Side-chain substitutions in a minibinder against a DUF3168 domain-containing protein

The target is a DUF3168 domain-containing protein: MSSSPDIIKDASDALKPISDRKIIVMQGWYDKNIHDKHVTLWDLGENDENYSDDDAEGVTLSVQVTIFSESDEVELAREIKSLMKANDFSFDGRNGDDSKPEDGIYMKAQRFSKFYETEE

The starting minibinder: PSLEEILDDIELNYRIMLAAFLKFARQRVREGRGQSRAEVIRSIQRLLRQYQRAFRRFLARYLAEQ

Co-folded model of the target and the binder:
């Protein structure tokens, strides 16, 4: 078993500059017991497109990266996008902050995908 | 945590999942202006499957940790 795709590990590694400055980056969604901002990684599995020209040669996986914060984290979202793209993720769009988990908490979500080649 | 607190956490994260799905589904509608209605609906259906599977995996892990 040479290498298995692990998009959560790859996303965590891409976001290391953020976790290095003590912003929580974790797998999962909103955690009401975390009283500081936190960035969550949600494994969305295989790409949501049924059509792929490269299915015999690999798989595209998706991840959602979500910021939960008392502040509107526009700059952190921009930094996350830049870091993910620098690490070979494709940006698949963002949702706005229209739904809040609790009063006073903002949610910013971005979707990314990465292609993983089949090992031969 | 109490069992009620566990259920409250599950409900909250389900609402967050639904909100994320709907936001990205709306994006698919906006981006699909050159596509047929059926093509856009199929894209939304694929998106829904992705979020449903992700939530099911979250729930399984979360409950196992309690």
């Amino acid at each position: 078993m040479s290498s298995s795709p692990d998009i959560i590990k790859d996303a965590s590694d891409a976001l290391k500059p953020i976790s290095d400055r003590k912003i929580i980056v974790m797998q999962g969604w909103y955690d009401k017991n975390i009283h500081d901002k936190h960035v969550t990684l949600w494994d969305l599995g295989e790409n949501d497109e049924n059509y792929s020209d490269d299915d015999a040669e690999g798989v595209t996986l998706s991840v959602q990266v979500t910021i939960f914060s008392e502040s509107d984290e526009v700059e952190l979202a921009r930094e996350i996008k830049s870091l993910m793209k620098a690490n070979d993720f494709s940006f698949d769009g963002r949702n706005g902050d229209d739904s809040k988990p609790e009063d006073g908490i903002y949610m910013k979500a971005q979707r990314f995908s990465k292609f993983y080649e089949t090992e031969e | 945590p109490s069992l009620e607190e566990i259920l409250d956490d599950i409900e909250l994260n389900y609402r967050i999942m639904l909100a994320a799905f709907l936001k990205f589904a709306r994006q698919r509608v906006r981006e699909g202006r050159g596509q047929s209605r059926a093509e856009v609906i199929r894209s939304i259906q694929r998106l829904l499957r992705q979020y449903q599977r992700a939530f099911r995996r979250f729930l399984a892990r979360y409950l196992a940790e309690q």

All structures and binding outcomes here are computed, and none comes from an experiment.

The first step changes binder Arg28 to Ile and Gln50 to Arg, and the calculation disfavors it. Arg28 sits near the like-charged target Arg111, so removing it looks reasonable. Gln50, however, hydrogen-bonds from helix 2 to target Ser62, Arg111 and the Glu46 backbone. The variant cannot be placed reliably, leaving the cause unclear.

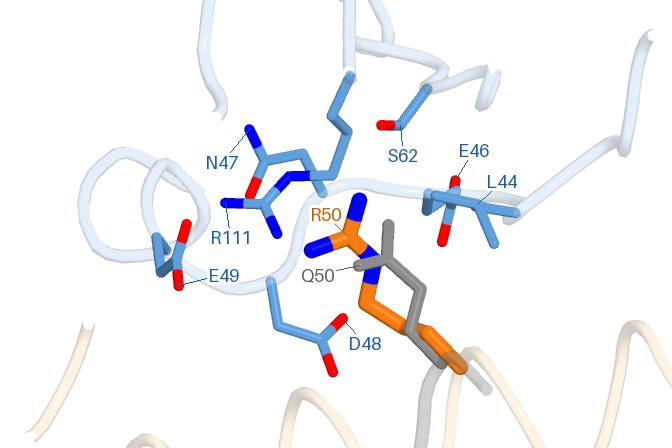
Gln50 to Arg, with the old side chain gray, the new one orange and target residues, including Leu44, Glu46 and Arg111, blue. Here and below, any dashes link polar atoms that lie close in one sampled model; some don't hold up in repeat predictions, and the text doesn't count them.

Tyr51 to Trp with Arg61 to Asp is inferior to the start by the score. Tyr51 rests on target Leu44 and hydrogen-bonds to Gln64 and Arg111. Tryptophan, bulkier and without the hydroxyl, only grazes target Trp42, and the binder shifts. Position 61 loses just a faint contact with target Gln27, making 51 the likelier cause.

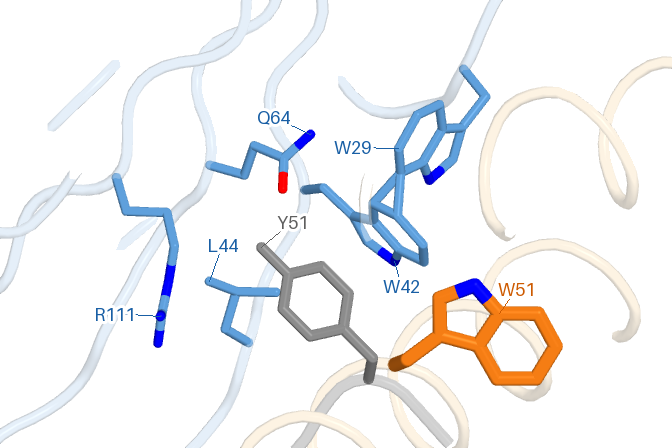
Tyr51 to Trp, with target Trp42, Leu44, Gln64 and Arg111.

Changing Arg46 to Asp and Gln50 to Leu gives a predicted loss. No dependable binding geometry emerges, but the old contacts suggest why: aspartate puts a negative charge where Arg46 pairs with target Glu49, and leucine cannot make the side-chain hydrogen bonds of Gln50.

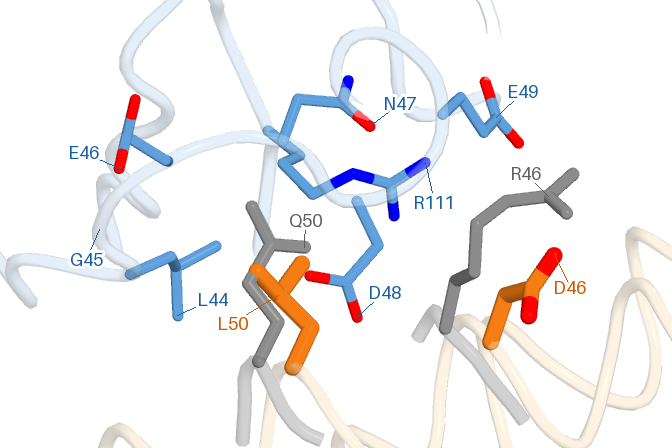
Gln50 to Leu and Arg46 to Asp, with target Leu44, Asp48 and Glu49.

Asp9 to Tyr, on helix 1, leaves the score about level and is not kept. A salt bridge to target Lys32 gives way to a hydrogen bond with the target Tyr30 backbone, and binder Asn13 and Ala20 gain some packing. The trade appears roughly even.

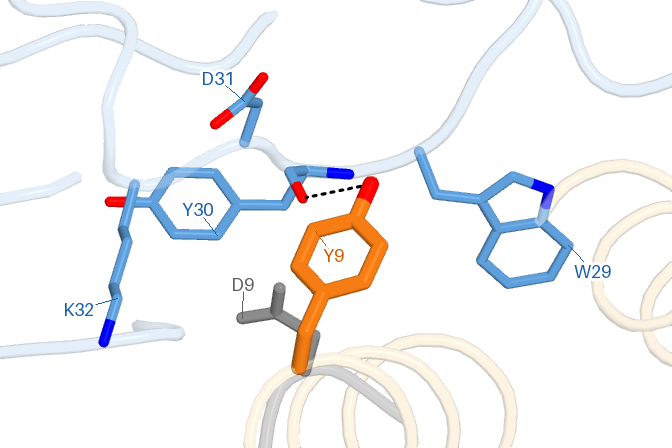
Asp9 to Tyr, with target Tyr30 and Lys32.

With Glu65 to Gln, the calculation again shows no preference, so the start remains the best design so far. Neither side chain holds a lasting contact with the target from this end of helix 2.

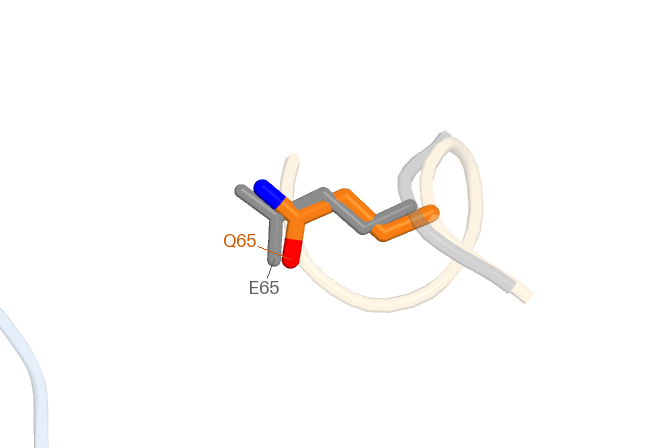
Glu65 to Gln, with no target residue near enough to draw.

The next step pairs Asp9 to Trp with Leu47 to Lys, and the modelled interface deteriorates. Tryptophan cannot keep the salt bridge to target Lys32, and lysine brings positive charge to a position bordering target Arg111. Either could matter, but the binder's placement is too uncertain to tell.

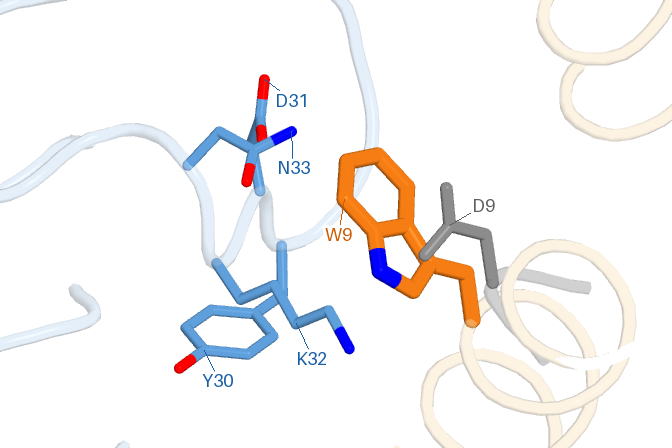
Asp9 to Trp, with target Tyr30, Asp31 and Lys32.

Asp9 to Glu with Gln50 to Arg is strongly disfavored by the calculation. Glutamate preserves the charge facing target Lys32 while lengthening the side chain, and arginine may upset the hydrogen bonds around Gln50. Without a trustworthy model of the complex, the size of the loss goes unexplained.

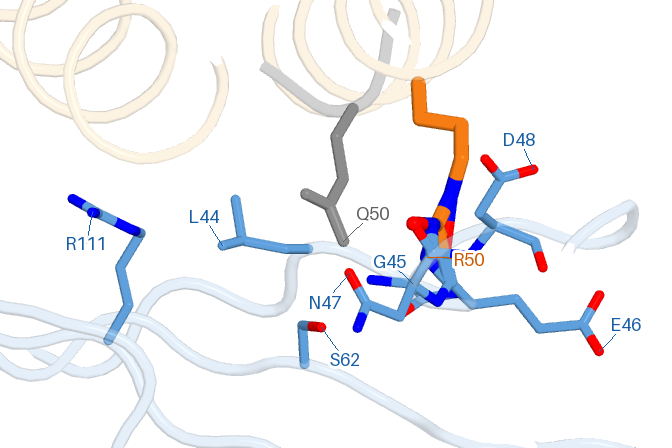
Gln50 to Arg, with target Leu44, Glu46, Ser62 and Arg111.

Phe58 to Gln brings a predicted gain and becomes the best design so far. This helix 2 phenylalanine has no stable partner, whereas glutamine lies against target Gly28 and Trp29 and hydrogen-bonds to the Leu41 backbone. A flexible amide probably suits a spot with an available backbone group. Binder Arg53 also engages target Asp43 and Gly45.

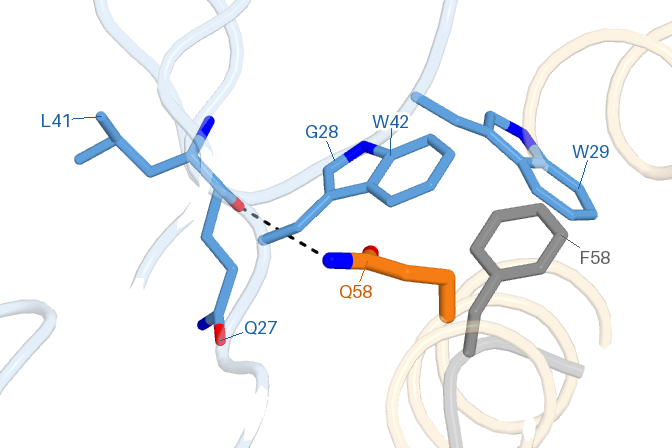
Phe58 to Gln, with target Gly28, Trp29 and Leu41.

On that background, Asn13 to Ala with Arg53 to Leu is inferior by the score. Ala13 still meets target Trp29 but loses the hydrogen bond to the Tyr30 backbone. Leu53 gives up the salt bridge and backbone hydrogen bond to target Asp43, merely brushing Leu44 and Gly45. Both remove polar contacts, so they may share the cost.

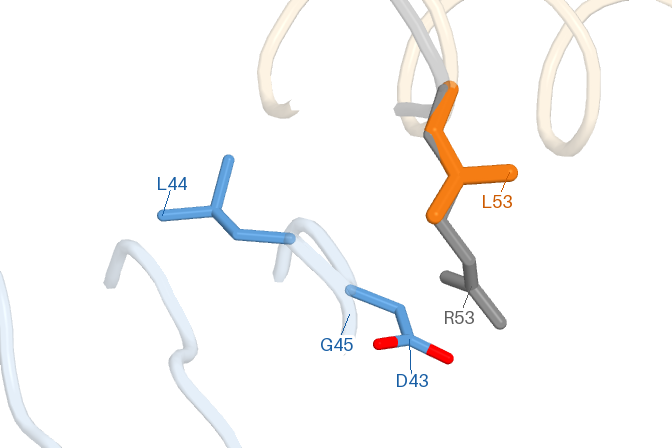
Arg53 to Leu, with target Asp43, Leu44 and Gly45.

Leu47 to Asp produces a predicted loss. The aspartate turns a marginal contact with target Arg111 into a salt bridge, but binder Tyr51 loses its hydrogen bond to that same arginine, and binder Ile16 and Arg53 also lose contacts. The new charge pair may be competing with an existing network.

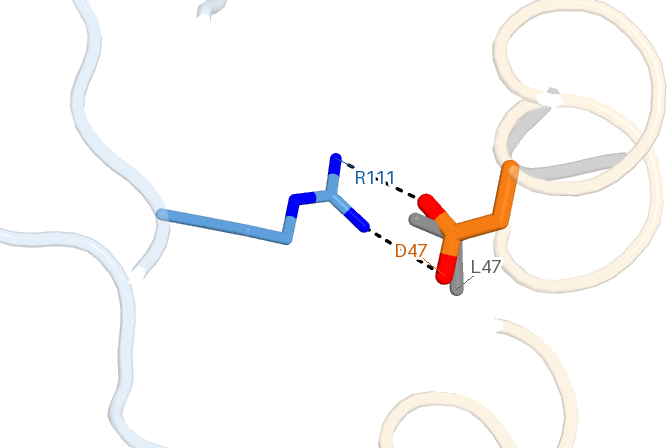
Leu47 to Asp, with target Arg111.

With Ile16 to Phe and Ala54 to Gln, the modelled interface improves, and both are carried forward. Phe16 keeps target Tyr30, Phe68 and Met107 while exchanging Trp42 and Pro101 for Glu102 and Ile105. Gln54 settles against target Trp42 and Leu44, which alanine hardly reaches. Binder Arg15 gains salt bridges to target Glu102 and Asp103, although binder Arg53 loses its bonds to Asp43. Fuller packing plausibly helps, but neither substitution can be credited separately.

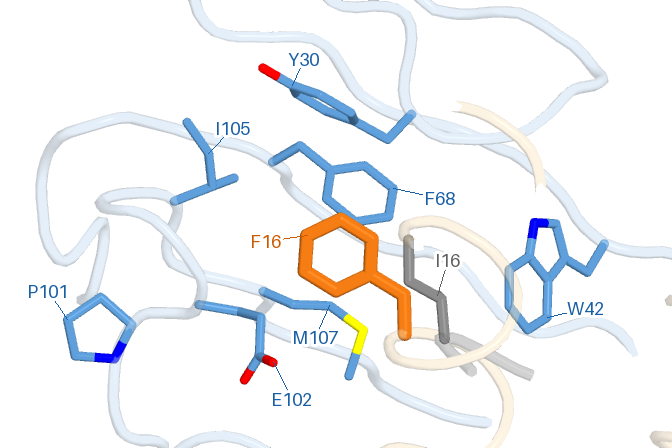
Ile16 to Phe, with target Tyr30, Phe68, Ile105 and Met107.

Asn13 to Met causes a large predicted loss. Methionine retains target Trp29 but loses both the packing and the backbone hydrogen bond with Tyr30. Alanine lost that bond too, which suggests that this position needs a short polar side chain more than hydrophobic surface.

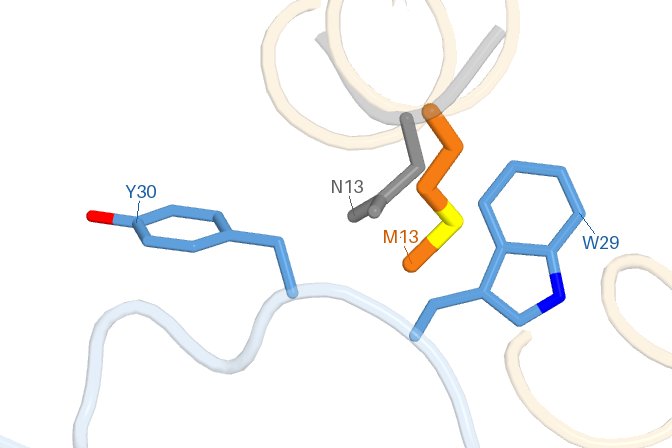
Asn13 to Met, with target Trp29 and Tyr30.

Reverting Phe16 to Ile while changing Leu59 to Ala is disfavored by the calculation. Ile16 touches target Pro101 in place of Glu102 and Ile105, and the salt bridges of binder Arg15 disappear. Ala59 still reaches target Trp29. This fits a preference for phenylalanine at 16, though trimming 59 may contribute.

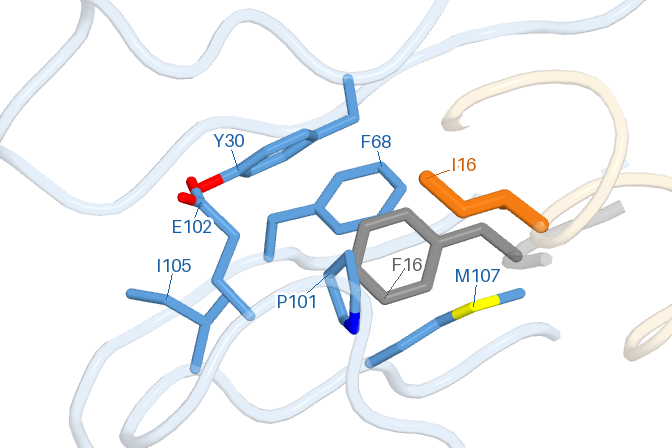
Phe16 to Ile, with target Tyr30, Phe68, Pro101 and Ile105.

After Ile10 to Leu and Tyr62 to Arg, the modelled interface deteriorates sharply. Tyr62 lies against target Trp29, while Ile10 has no regular partner, and both replacements only skim that tryptophan. Lost aromatic packing is a plausible cause, and binder Phe16, Lys23 and Gln54 also shed contacts.

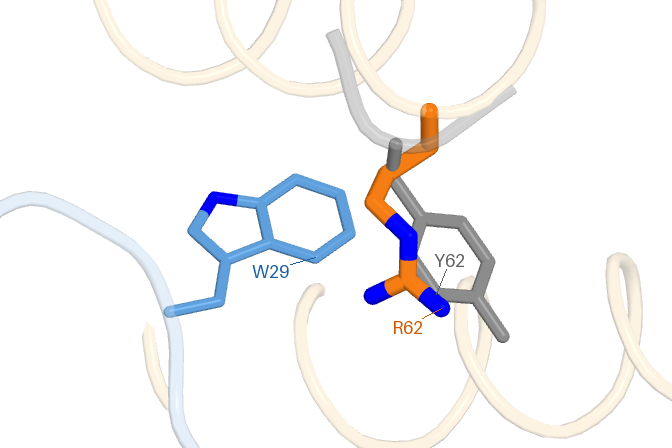
Tyr62 to Arg, with target Trp29.

Lys23 to Arg with Tyr51 to Gln is far inferior by the score. Arg23 leaves target Asn95 and Asp98 for backbone hydrogen bonds with Gly96, Asp97 and Lys100 and a salt bridge to Glu102, which binder Arg15 loses. Gln51 still bonds to target Arg111 but no longer contacts Trp42, Leu44 or Gln64. The new loop contacts apparently cannot offset the missing ring and other losses.

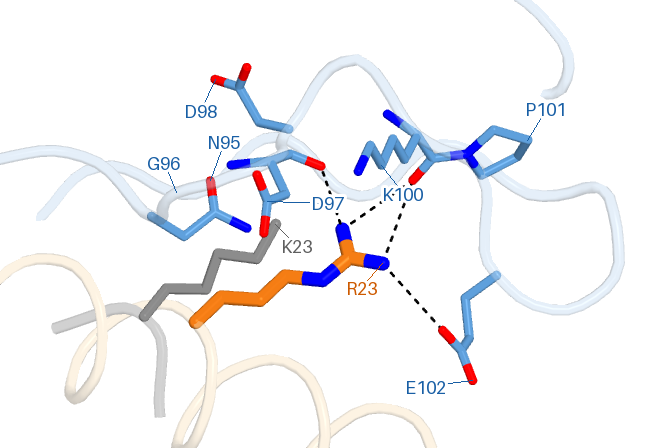
Lys23 to Arg, with target Gly96, Asp97, Asp98 and Glu102.

For Phe16 to Tyr with Gln50 to Ser, the predicted loss is large. Tyr16, like isoleucine, meets target Pro101 instead of Glu102 and Ile105, perhaps because the hydroxyl fits poorly. The short Ser50 keeps target Leu44 but misses Arg111, and binder Tyr51 loses its bond to that arginine as well. Either substitution could dominate.

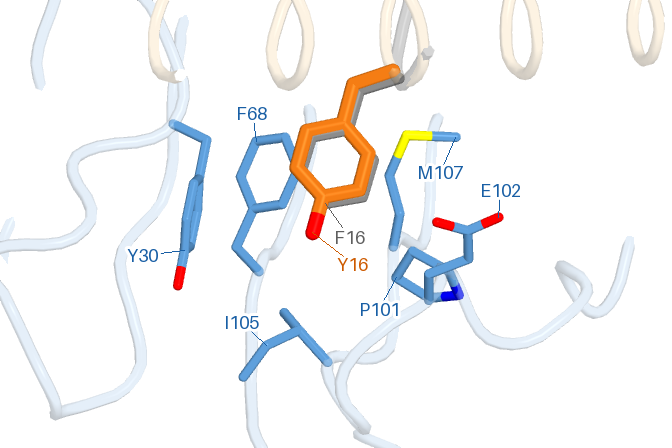
Phe16 to Tyr, with target Tyr30, Phe68, Pro101 and Met107.

Ala20 to Met with Gln50 to Arg is favored by the calculation, and both join the best design so far. Where alanine scarcely reaches the target, Met20 lies against Trp42 and Met107, and its backbone hydrogen-bonds to Asn95. Arg50 keeps target Leu44 and trades the Arg111 bond for one to the Glu46 backbone. Arg50 appeared earlier in losing pairs, so its effect may depend on context, or Met20 may outweigh its cost.

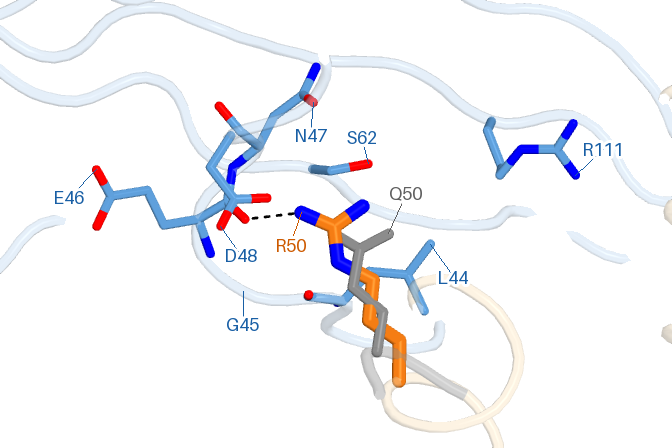
Gln50 to Arg, with target Leu44, Gly45, Glu46 and Arg111.

Combining Ile10 to Arg with Gln58 to Met makes the modelled interface deteriorate severely. Both original residues border target Trp29, Ile10 only lightly, and Gln58 also contacts target Gly28. Losing the amide or adding a charge here could be responsible, but no reliable bound arrangement is available to check.

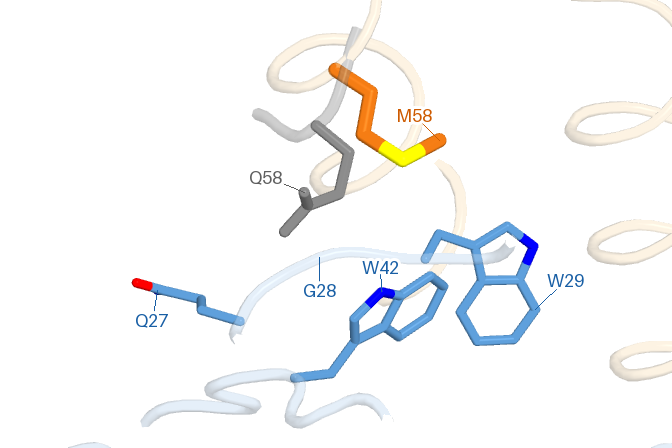
Gln58 to Met, with target Gly28, Trp29 and Trp42.

Leu59 to Val scores about the same and is not adopted. Valine maintains the contact with target Trp29, suggesting that a smaller hydrophobic residue suffices, although binder Gln54 loses a hydrogen bond to the target Asp43 backbone.

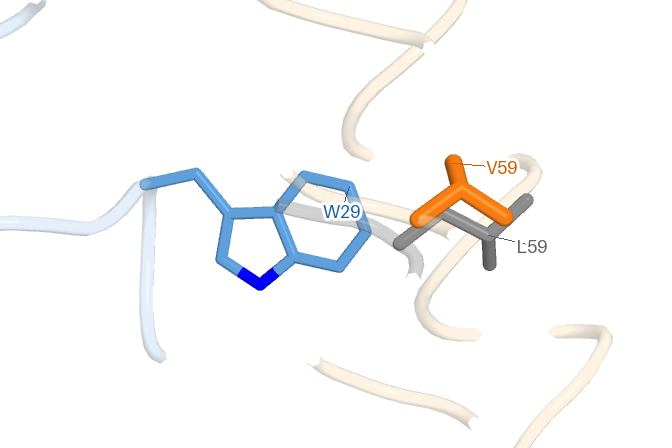
Leu59 to Val, with target Trp29.

The best design overall carries Ile16 to Phe, Ala20 to Met, Gln50 to Arg, Ala54 to Gln and Phe58 to Gln. It is far superior to the start by the score, and its interface is predicted with confidence.

Its sequence: PSLEEILDDIELNYRFMLAMFLKFARQRVREGRGQSRAEVIRSIQRLLRRYQRQFRRQLARYLAEQ

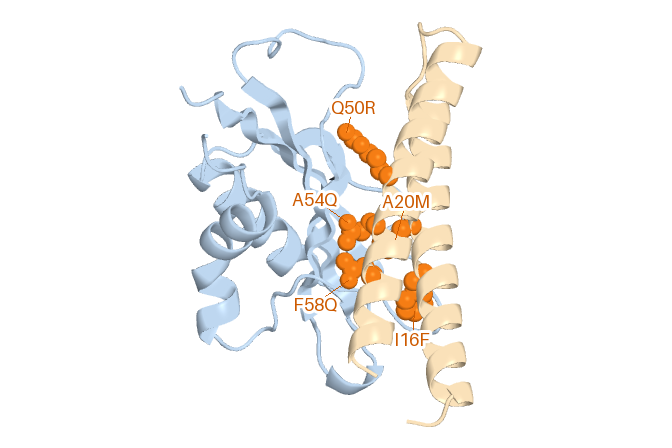
The final complex, with the target pale blue, the binder pale orange and side chains that differ from the start as orange spheres.

Against this target, the predictions favor substantial hydrophobic side chains in the middle of helix 1: phenylalanine at 16 against target Tyr30, Phe68, Ile105 and Met107, and methionine at 20 against Trp42 and Met107. On helix 2, they favor tyrosine at 51, which covers target Trp42 and Leu44 while hydrogen-bonding to Gln64 and Asn95. Binder Phe55, Leu59 and Tyr62 gather around target Trp29, with valine tolerated at 59.

Around that core, the predictions favor polar side chains that can reach the target's backbone: binder Asn13 to Tyr30, Arg50 to Leu44 and Glu46, and Gln54 to Asp43. They also favor glutamine at 58, beside target Gly28 and Trp29. Single substitutions support Asn13 and Gln58, while most other preferences rest on paired changes.

Designs fare worse in the calculation when they make 13 nonpolar, replace the tyrosine at 51 or 62, or put aspartate at 46 or 47. A new salt bridge is no guarantee of a predicted gain, especially when its target partner already serves another binder residue.